# Designing a minibinder for an Rrf2 family transcriptional regulator

The target is a bacterial Rrf2 family transcriptional regulator.

Target sequence: MNTSSRFTVGIHILTLLAYGGGEAMTSEYMAGSVNTNPVVIRRLLSLLRAARLVTSQGGPGGGWQLARPARGITLRDVYLATEGNTLFPMHPNAPNPRCPVGSTIQSALSGHFDDARHALEQQLGQTTIADLVQEVKTQPR

Starting binder sequence: SARLRAKARKMLEDFKILRRMVKDPEELELLGPGYSSSMTDEEVFATMVEFAREEGYDEEFIELFREEFEAWKRAQ

Folding the sequences together gives this model.
Amino acid sequence: MNTSSRFTVGIHILTLLAYGGGEAMTSEYMAGSVNTNPVVIRRLLSLLRAARLVTSQGGPGGGWQLARPARGITLRDVYLATEGNTLFPMHPNAPNPRCPVGSTIQSALSGHFDDARHALEQQLGQTTIADLVQEVKTQPR
Amino acid sequence: SARLRAKARKMLEDFKILRRMVKDPEELELLGPGYSSSMTDEEVFATMVEFAREEGYDEEFIELFREEFEAWKRAQ
């Protein structure tokens, strides 16, 4: 299953942390907002931590917070942390090397797929988590 | 305390959900790398203990959580 739900949930988590004014939040609280199981939230937090987008605080009253300012976190940062480079996966079976098309098609496509991925990442790099917080604050409820 | 044990029981329910996700190919994909359908219940439980420590739960909680897990295991 290749879904965008990790990316979307990652954005939601970071937007909550930014919206909350810097206080640590638990995975349980965030799961309530996302309307999902805390297990999913915990997994996403691990991915975001590995990308240095969030940090955990131990002890009583512990939880999660942004590792850097929301204005310094782009949607591209979240995309790379949650999805990596899986935009257009190749067919898992290697093509037939005796066929002129089969022997060349994946190499021929790789440059075009890289260009498409770079364009997507460039667009995502133009929006920060701080921008989303502002958009949330200006929306009618 | 009773409040802490209630949290441990809730986390055991989360463990049961994670266990089912690991065994479902579509849900396993959502978890990303680091989980595999070949993991034992003990290995899955260990990932939740590690996360509980990351979220700031202390060893008293971890022991209560382990007690709930072992009781669940005996009841299977």

None of these binders has been made or tested, so every structure and outcome below is a prediction.

## The first and third helices and their surroundings

Assuming the L18->Y design were built, would it beat the starting binder at binding the target?

Result: Probably not; it is predicted to fall far short. L18, in the binder's first helix, rests against target V39, a simple pairing of hydrophobic side chains. With tyrosine there, no reliable bound arrangement emerges. A large ring with a polar tip may not fit where leucine does. The starting binder remains the working design.

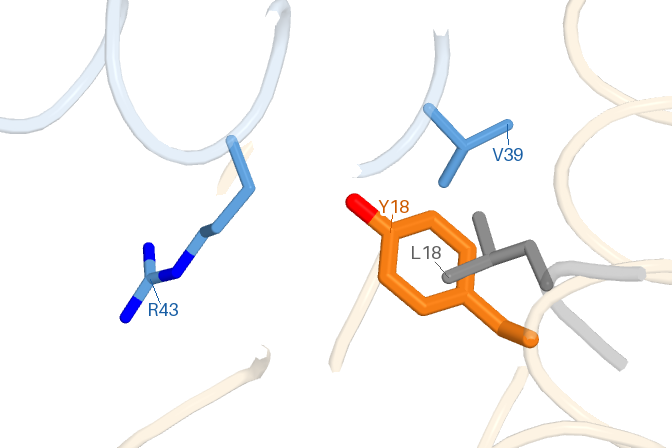
L18->Y near target V39 and R43, with the old side chain in gray, the new one in orange and target residues in blue. Here and below, any dashes link polar atoms that lie close in one sampled model; the discussion ignores those that don't recur across predictions.

Is the V44->A/Y57->K design better, worse or tied in predicted binding?

Result: Better, by a large margin. Neither position 44, in the third helix, nor position 57, in the following loop, touches the target consistently before or after. Elsewhere, binder L30 gains contact with target R6, and binder D14 loses contact with target V39. These shifts do not explain so large a gain, and neither substitution can be credited alone. Both enter the working design.

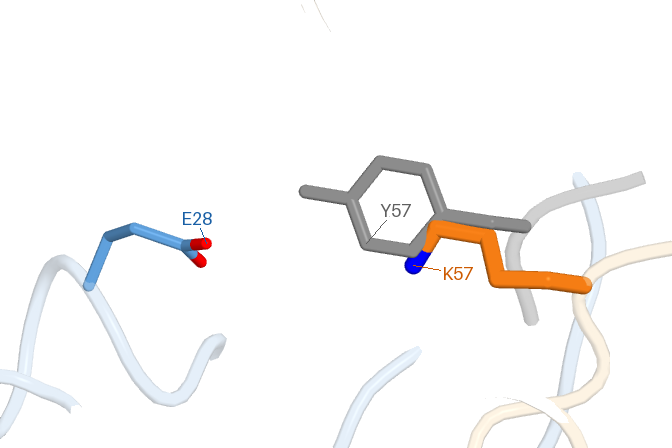
Y57->K shown with target E28.

What would you expect if E50->K were applied to the working design?

Result: Expect stronger binding. In the third helix, E50 has no lasting contact with the target, whereas K50 forms a hydrogen bond with target S46. Binder F51 also settles against S46, and binder E54 against target W64. Lysine's long, flexible chain probably helps by delivering a hydrogen-bond donor to the serine. K50 is carried forward.

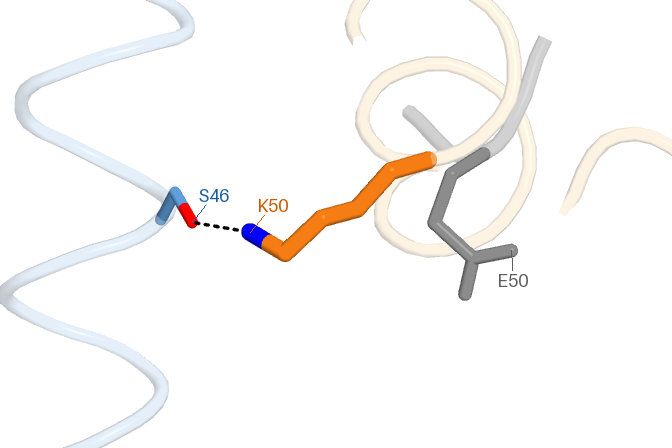
E50->K beside target S46.

## The second helix and the loop after it

If the L30->T design were made, would it lose its grip on the target?

Result: No, its predicted grip stays about the same. L30, in the second helix, lies against target S5, R6 and V40, and makes a backbone hydrogen bond with R6. The smaller threonine keeps that bond and the V40 contact but gives up the other packing, while binder D14 picks up target P38. Leucine's full reach appears dispensable. The working design keeps L30.

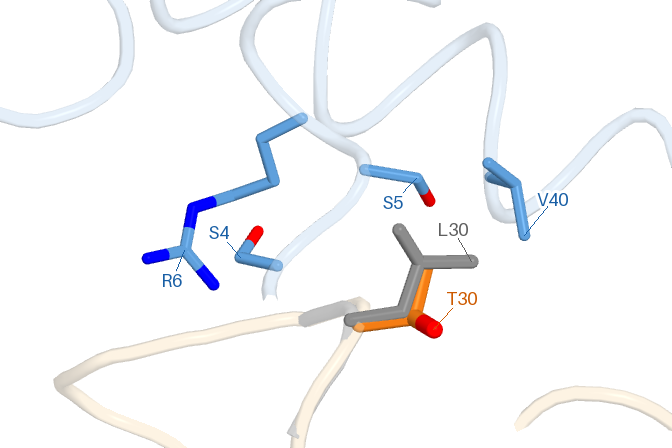
L30->T among target S4, S5, R6 and V40.

Would the L31->Q/P33->Y design bind less well than the working design?

Result: Yes, far less well in the prediction. L31 lies along target R43, and both L31 and loop residue P33 make backbone hydrogen bonds with that arginine. Q31 has no steady hold on the target. Y33 keeps its backbone bond, adds hydrogen bonds to target S5 and R6, and presses against R6, V40, R43 and L44. Meanwhile, binder M11 loses target R42, and binder I17 and M21 lose target V39. The new contacts may come at the expense of the first helix's fit. Neither substitution is kept.

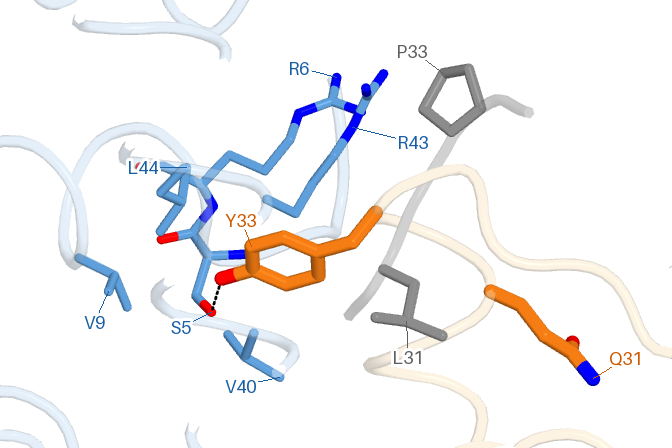
L31->Q/P33->Y near target R6, V40 and R43, with the earlier binder superimposed on the new pose.

How would L30->Y affect the binder's affinity for the target?

Result: Predicted affinity drops sharply. Tyrosine reproduces leucine's contacts with target S5, R6 and V40, so the differences lie elsewhere. Binder M21 loses target V40, and binder K50 loses its bond to target S46. Binder F51 moves off target R43 and gains L45 and W64. Since the smaller threonine is tolerated at position 30, a plausible reading is that the ring is too bulky and nudges the rest of the interface. L30 stays.

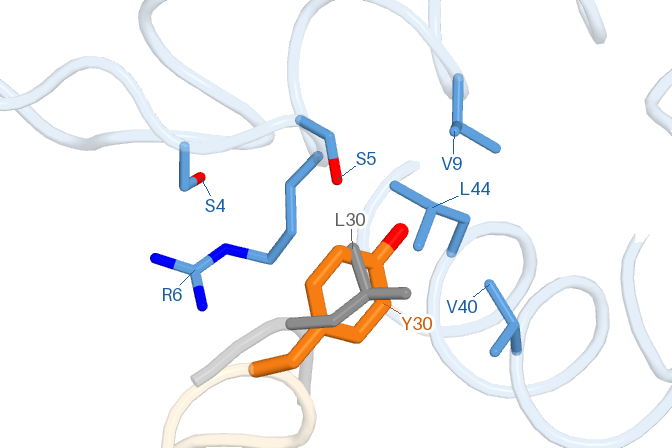
L30->Y with target S5, R6, V40 and their neighbors.

Assuming the P33->Y/E55->S design were built, would it outdo the working design?

Result: Probably not; it is predicted to be much weaker, and no trustworthy complex is found. In the working design, P33 bonds to target R43 through the backbone. E55, in the third helix, forms a salt bridge with target R42, hydrogen-bonds to S27 and rests on W64. Serine is short and uncharged, so it cannot supply that salt bridge. However, Y33 also appears in an earlier weak design, and either change could be responsible. Both are dropped.

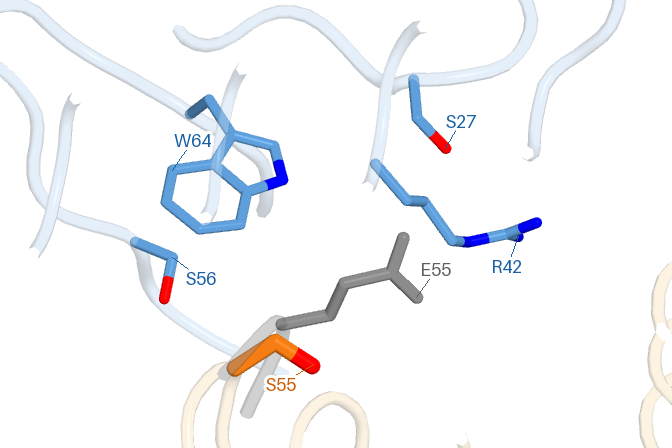
E55->S near target S27, R42, S56 and W64, with the variant placed on the working design's pose.

## The third helix and the loop before it

Does the K50->R/E54->Q design rate as better, worse or a tie?

Result: Worse, with a large predicted loss. K50 and E54 both hydrogen-bond to target S46. E54 also lies against target S46, R49 and W64, and makes a backbone hydrogen bond with S56. Neither R50 nor Q54 maintains any contact, and binder F51 and M11 lose target S46 and R42, respectively. Each substitution looks conservative, yet together they seem to loosen this part of the third helix. The working design is unchanged.

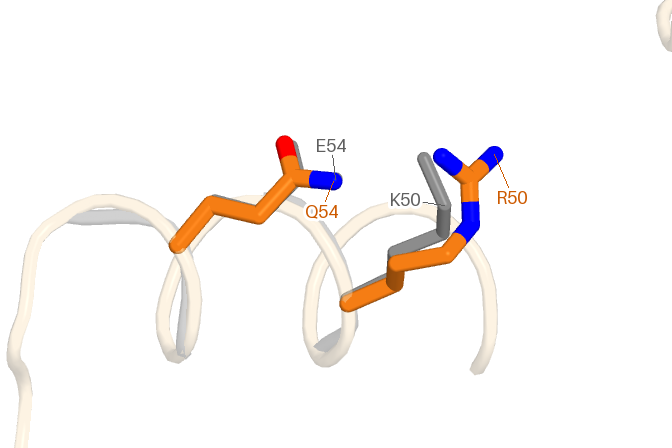
K50->R/E54->Q, with the earlier binder superimposed on the new pose and no target residue close enough to draw.

What should happen to binding if Y35->F is applied?

Result: Binding is expected to strengthen. This binder loop residue rests against target R43 with either ring, and aromatic faces generally pair well with arginine. The contacts do not explain the gain. Tyrosine's hydroxyl has no hydrogen-bond partner on the target, so removing it may avoid the cost of partly burying a polar group. F35 joins the working design.

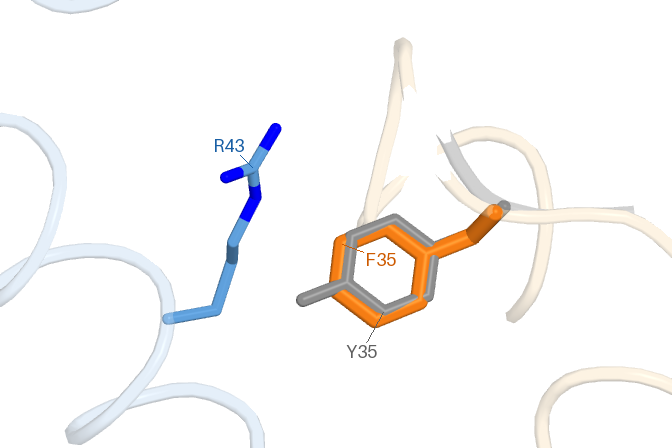
Y35->F beside target R43.

Would the F35->L/E55->K design lose its grip on the target?

Result: Yes, its predicted grip loosens greatly, leaving no dependable pose. Leucine removes the ring that lies on target R43. Lysine replaces the acidic partner of target R42 with a positive charge, which would be expected to repel it. Both are plausible causes, and this design cannot separate them. F35 and E55 remain.

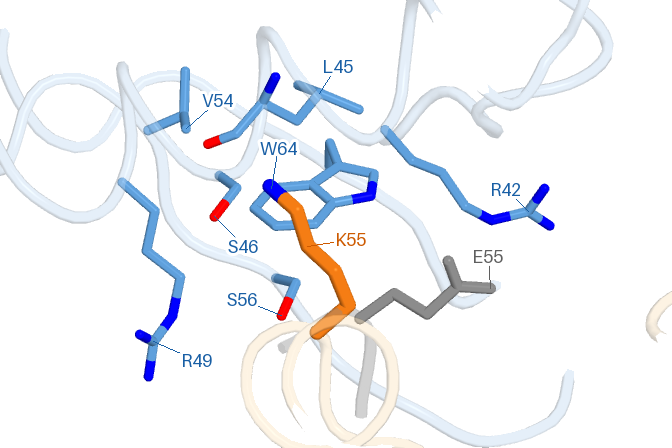
E55->K near target R42, R49 and W64, with the variant placed on the working design's pose.

Would E55->L alone leave the binder weaker than the working design?

Result: Yes, it is predicted to be much weaker. Leucine still touches target W64 but cannot form the salt bridge with target R42, and binder M11 loses R42 as well. This design isolates position 55 and suggests that hydrophobic contact cannot stand in for the acid. That reading also fits the designs carrying serine or lysine here. E55 is retained.

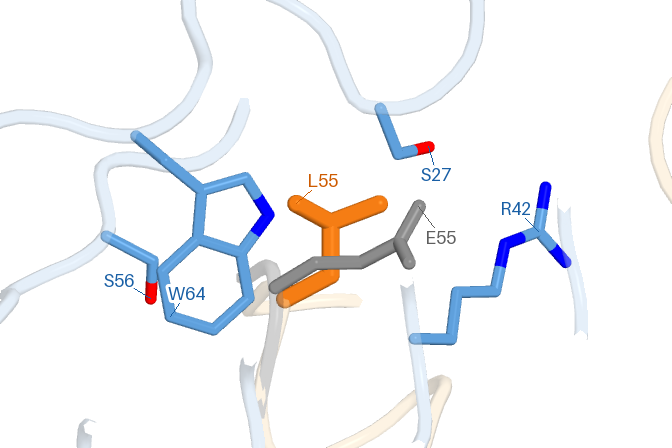
E55->L among target S27, R42, S56 and W64.

## Around target R6 and R43

What effect would L31->I have on affinity?

Result: The prediction shows no discernible effect. Like leucine, isoleucine lies along target R43 and keeps the backbone hydrogen bond to it. Elsewhere, binder E54 gains a salt bridge with target R49 and binder D14 reaches target P38, while binder L30 loses its packing against target R6. Either branched hydrophobic side chain seems able to cover the nonpolar part of the arginine. The working design keeps L31.

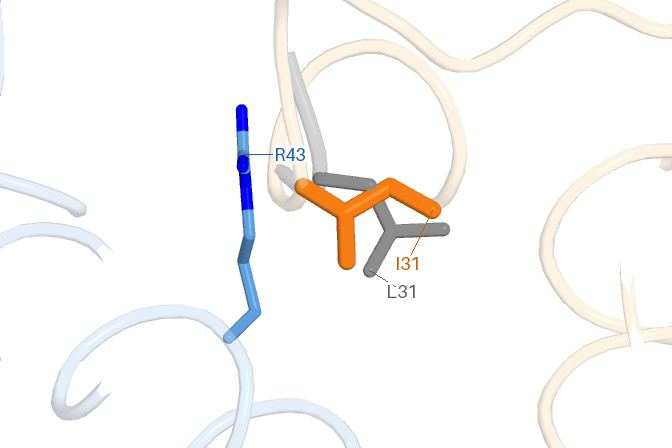
L31->I beside target R43.

If the E29->P/F51->A design were built, would it beat the working design?

Result: Probably not; its predicted binding is weaker. P29, in the second helix, preserves the backbone bond to target R6, but neighboring L30 loses its hold on target R6 and V40. In the third helix, F51 spans target R42, R43 and S46, while alanine reaches only R42. New polar contacts from binder E54 to target R49 and binder E55 to target S27 do not make up the difference. Proline may distort its helix, alanine may leave a gap, or both. Neither is adopted.

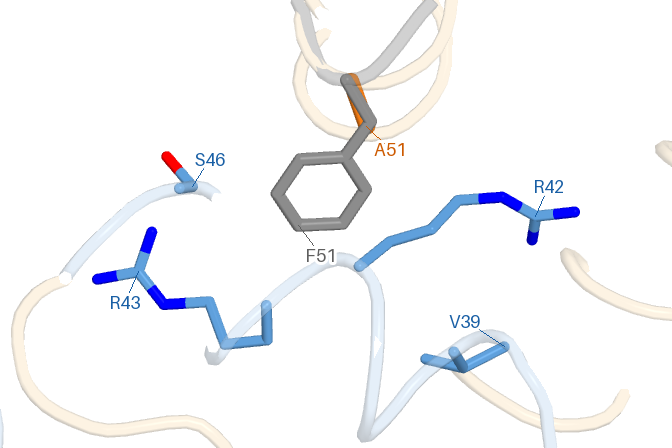
F51->A near target V39, R42, R43 and S46.

Better, worse or a tie: where does the L31->R/F35->L design fall?

Result: Much worse in predicted binding. R31 gives up target R43 for a backbone bond with target R6, and L35 only grazes R43. The binder shifts, M11 and M21 lose target R42 and V40, and binder K50 comes close to the similarly charged target R49. Stripping the hydrophobic cover from R43 probably unsettles the pose, though the share of each substitution is unknown. Both are discarded.

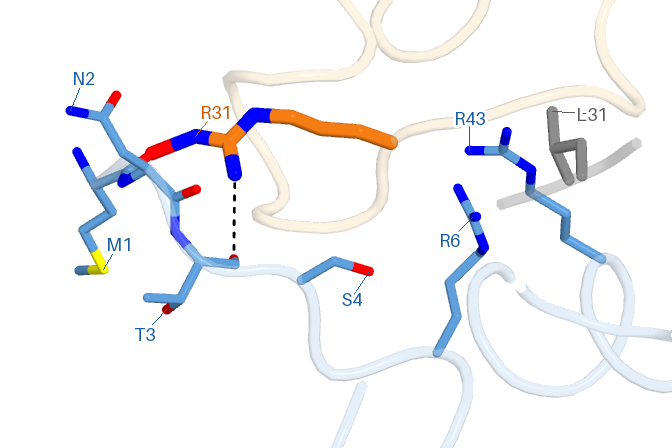
L31->R near target N2, S4, R6 and R43, with the earlier binder superimposed on the new pose.

## The helices flanking target R42

What would you expect from applying M11->L?

Result: Expect roughly unchanged binding. M11, in the first helix, rests against target R42, whereas the shorter leucine hardly reaches it. Although this contact disappears in several weak designs, weakening it alone seems to cost little. Its loss in those designs may be a symptom of broader movement. M11 stays.

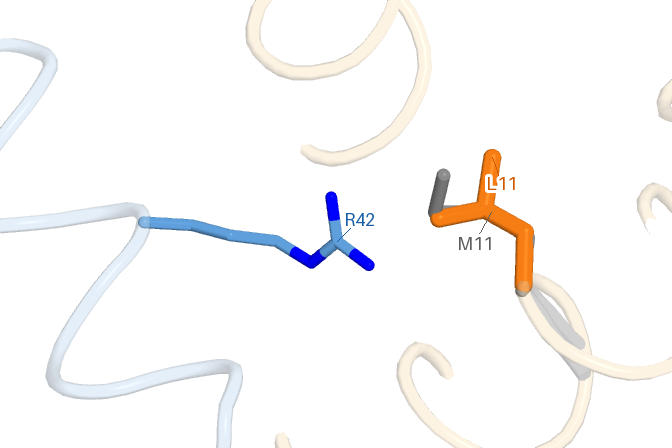
M11->L beside target R42.

If the M11->Y/E55->T design were made, would its grip on the target slip?

Result: Yes, it is predicted to slip badly. The binder adopts a different pose, with Y11 off target R42 and just brushing target N37. T55 lies against target N35, without glutamate's salt bridge to R42 or its contact with W64. Binder I17 and L30 also lose target N37 and S5. Removing the acid is the likelier cause, given E55->L, though Y11 may contribute. Neither change is kept.

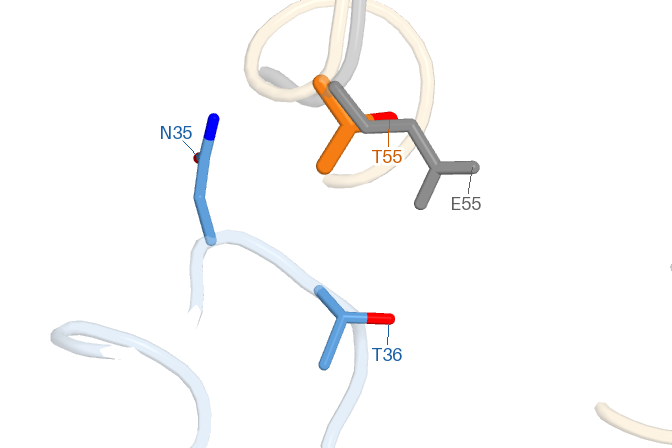
E55->T near target N35 and T36, with the earlier binder superimposed on the new pose.

Would the G32->I/E54->F design bind less well than the working design?

Result: Yes, much less well by prediction, and no convincing complex forms. Loop residue G32 makes only slight contact with target R6 and R43, but glycine can adopt backbone shapes that isoleucine cannot. Phenylalanine at 54 cannot reproduce glutamate's hydrogen bond to target S46, and it adds bulk near R49 and W64. Either loop strain or a poor fit could be at work. G32 and E54 remain.

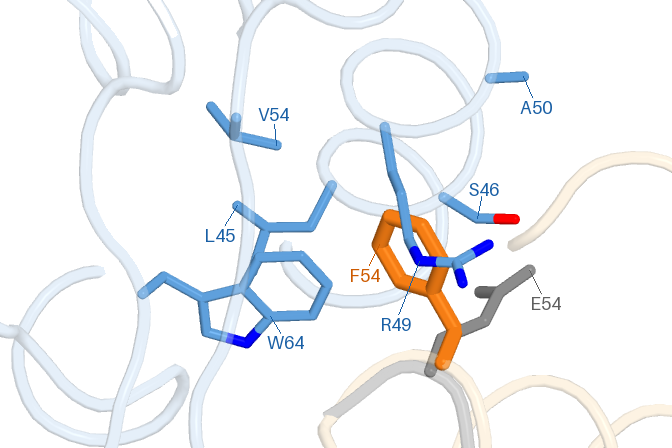
E54->F near target S46, R49 and W64, with the variant placed on the working design's pose.

How would M11->Y/I17->D change the affinity?

Result: Predicted affinity is about the same. Y11 rests on target R42 and adds a hydrogen bond to it. D17, also in the first helix, keeps isoleucine's contact with target N37 and gains a hydrogen bond there, but loses V39. Binder M21 trades target V40 for N37, and binder E55 gains a bond to target S27. Polar gains may offset hydrophobic losses. Y11 is tolerated in this setting, which supports suspecting T55 in the earlier pairing. The working design is unchanged.

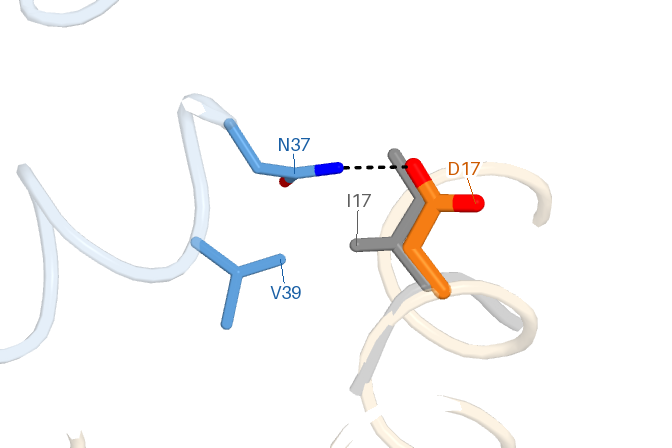
I17->D beside target N37 and V39.

## What this target wants from a binder

The best design carries V44->A/E50->K/Y57->K/Y35->F. It is predicted to bind far better than the starting binder, with a confidently modelled interface.

Final binder sequence: SARLRAKARKMLEDFKILRRMVKDPEELELLGPGFSSSMTDEEAFATMVKFAREEGKDEEFIELFREEFEAWKRAQ

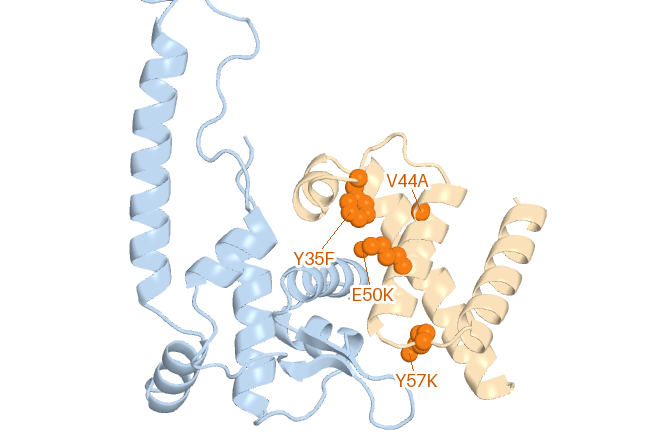
The whole final complex, with the target in pale blue, the binder in pale orange and the side chains that differ from the start as orange spheres.

The predictions favor a binder that surrounds target R42 and R43 with both acidic and hydrophobic side chains. Binder D14 and E55 form salt bridges with R42, and every design that replaces E55 fares far worse. R43 is covered by leucine or isoleucine at binder position 31 and by the rings of F35 and F51, with backbone hydrogen bonds from positions 31 and 33. Phenylalanine is preferred to tyrosine at 35.

Around target S46, the predictions favor the hydrogen-bonding pair K50 and E54. The binder's A44 and K57 are also favored together, for reasons the contacts leave unclear. Target V39 and V40 take moderately sized hydrophobic residues, supplied by binder I17, L18, M21 and L30. There is some latitude, since T30, L11 and the Y11/D17 pair each leave predicted binding about level.

The clearest things to avoid are tyrosine at binder position 18 or 30 and loss of the acid at 55. Polar residues at 31, leucine at 35 and replacements for G32, P33 or E54 also call for caution, as does the P29/A51 pair, although these appear only in combined substitutions.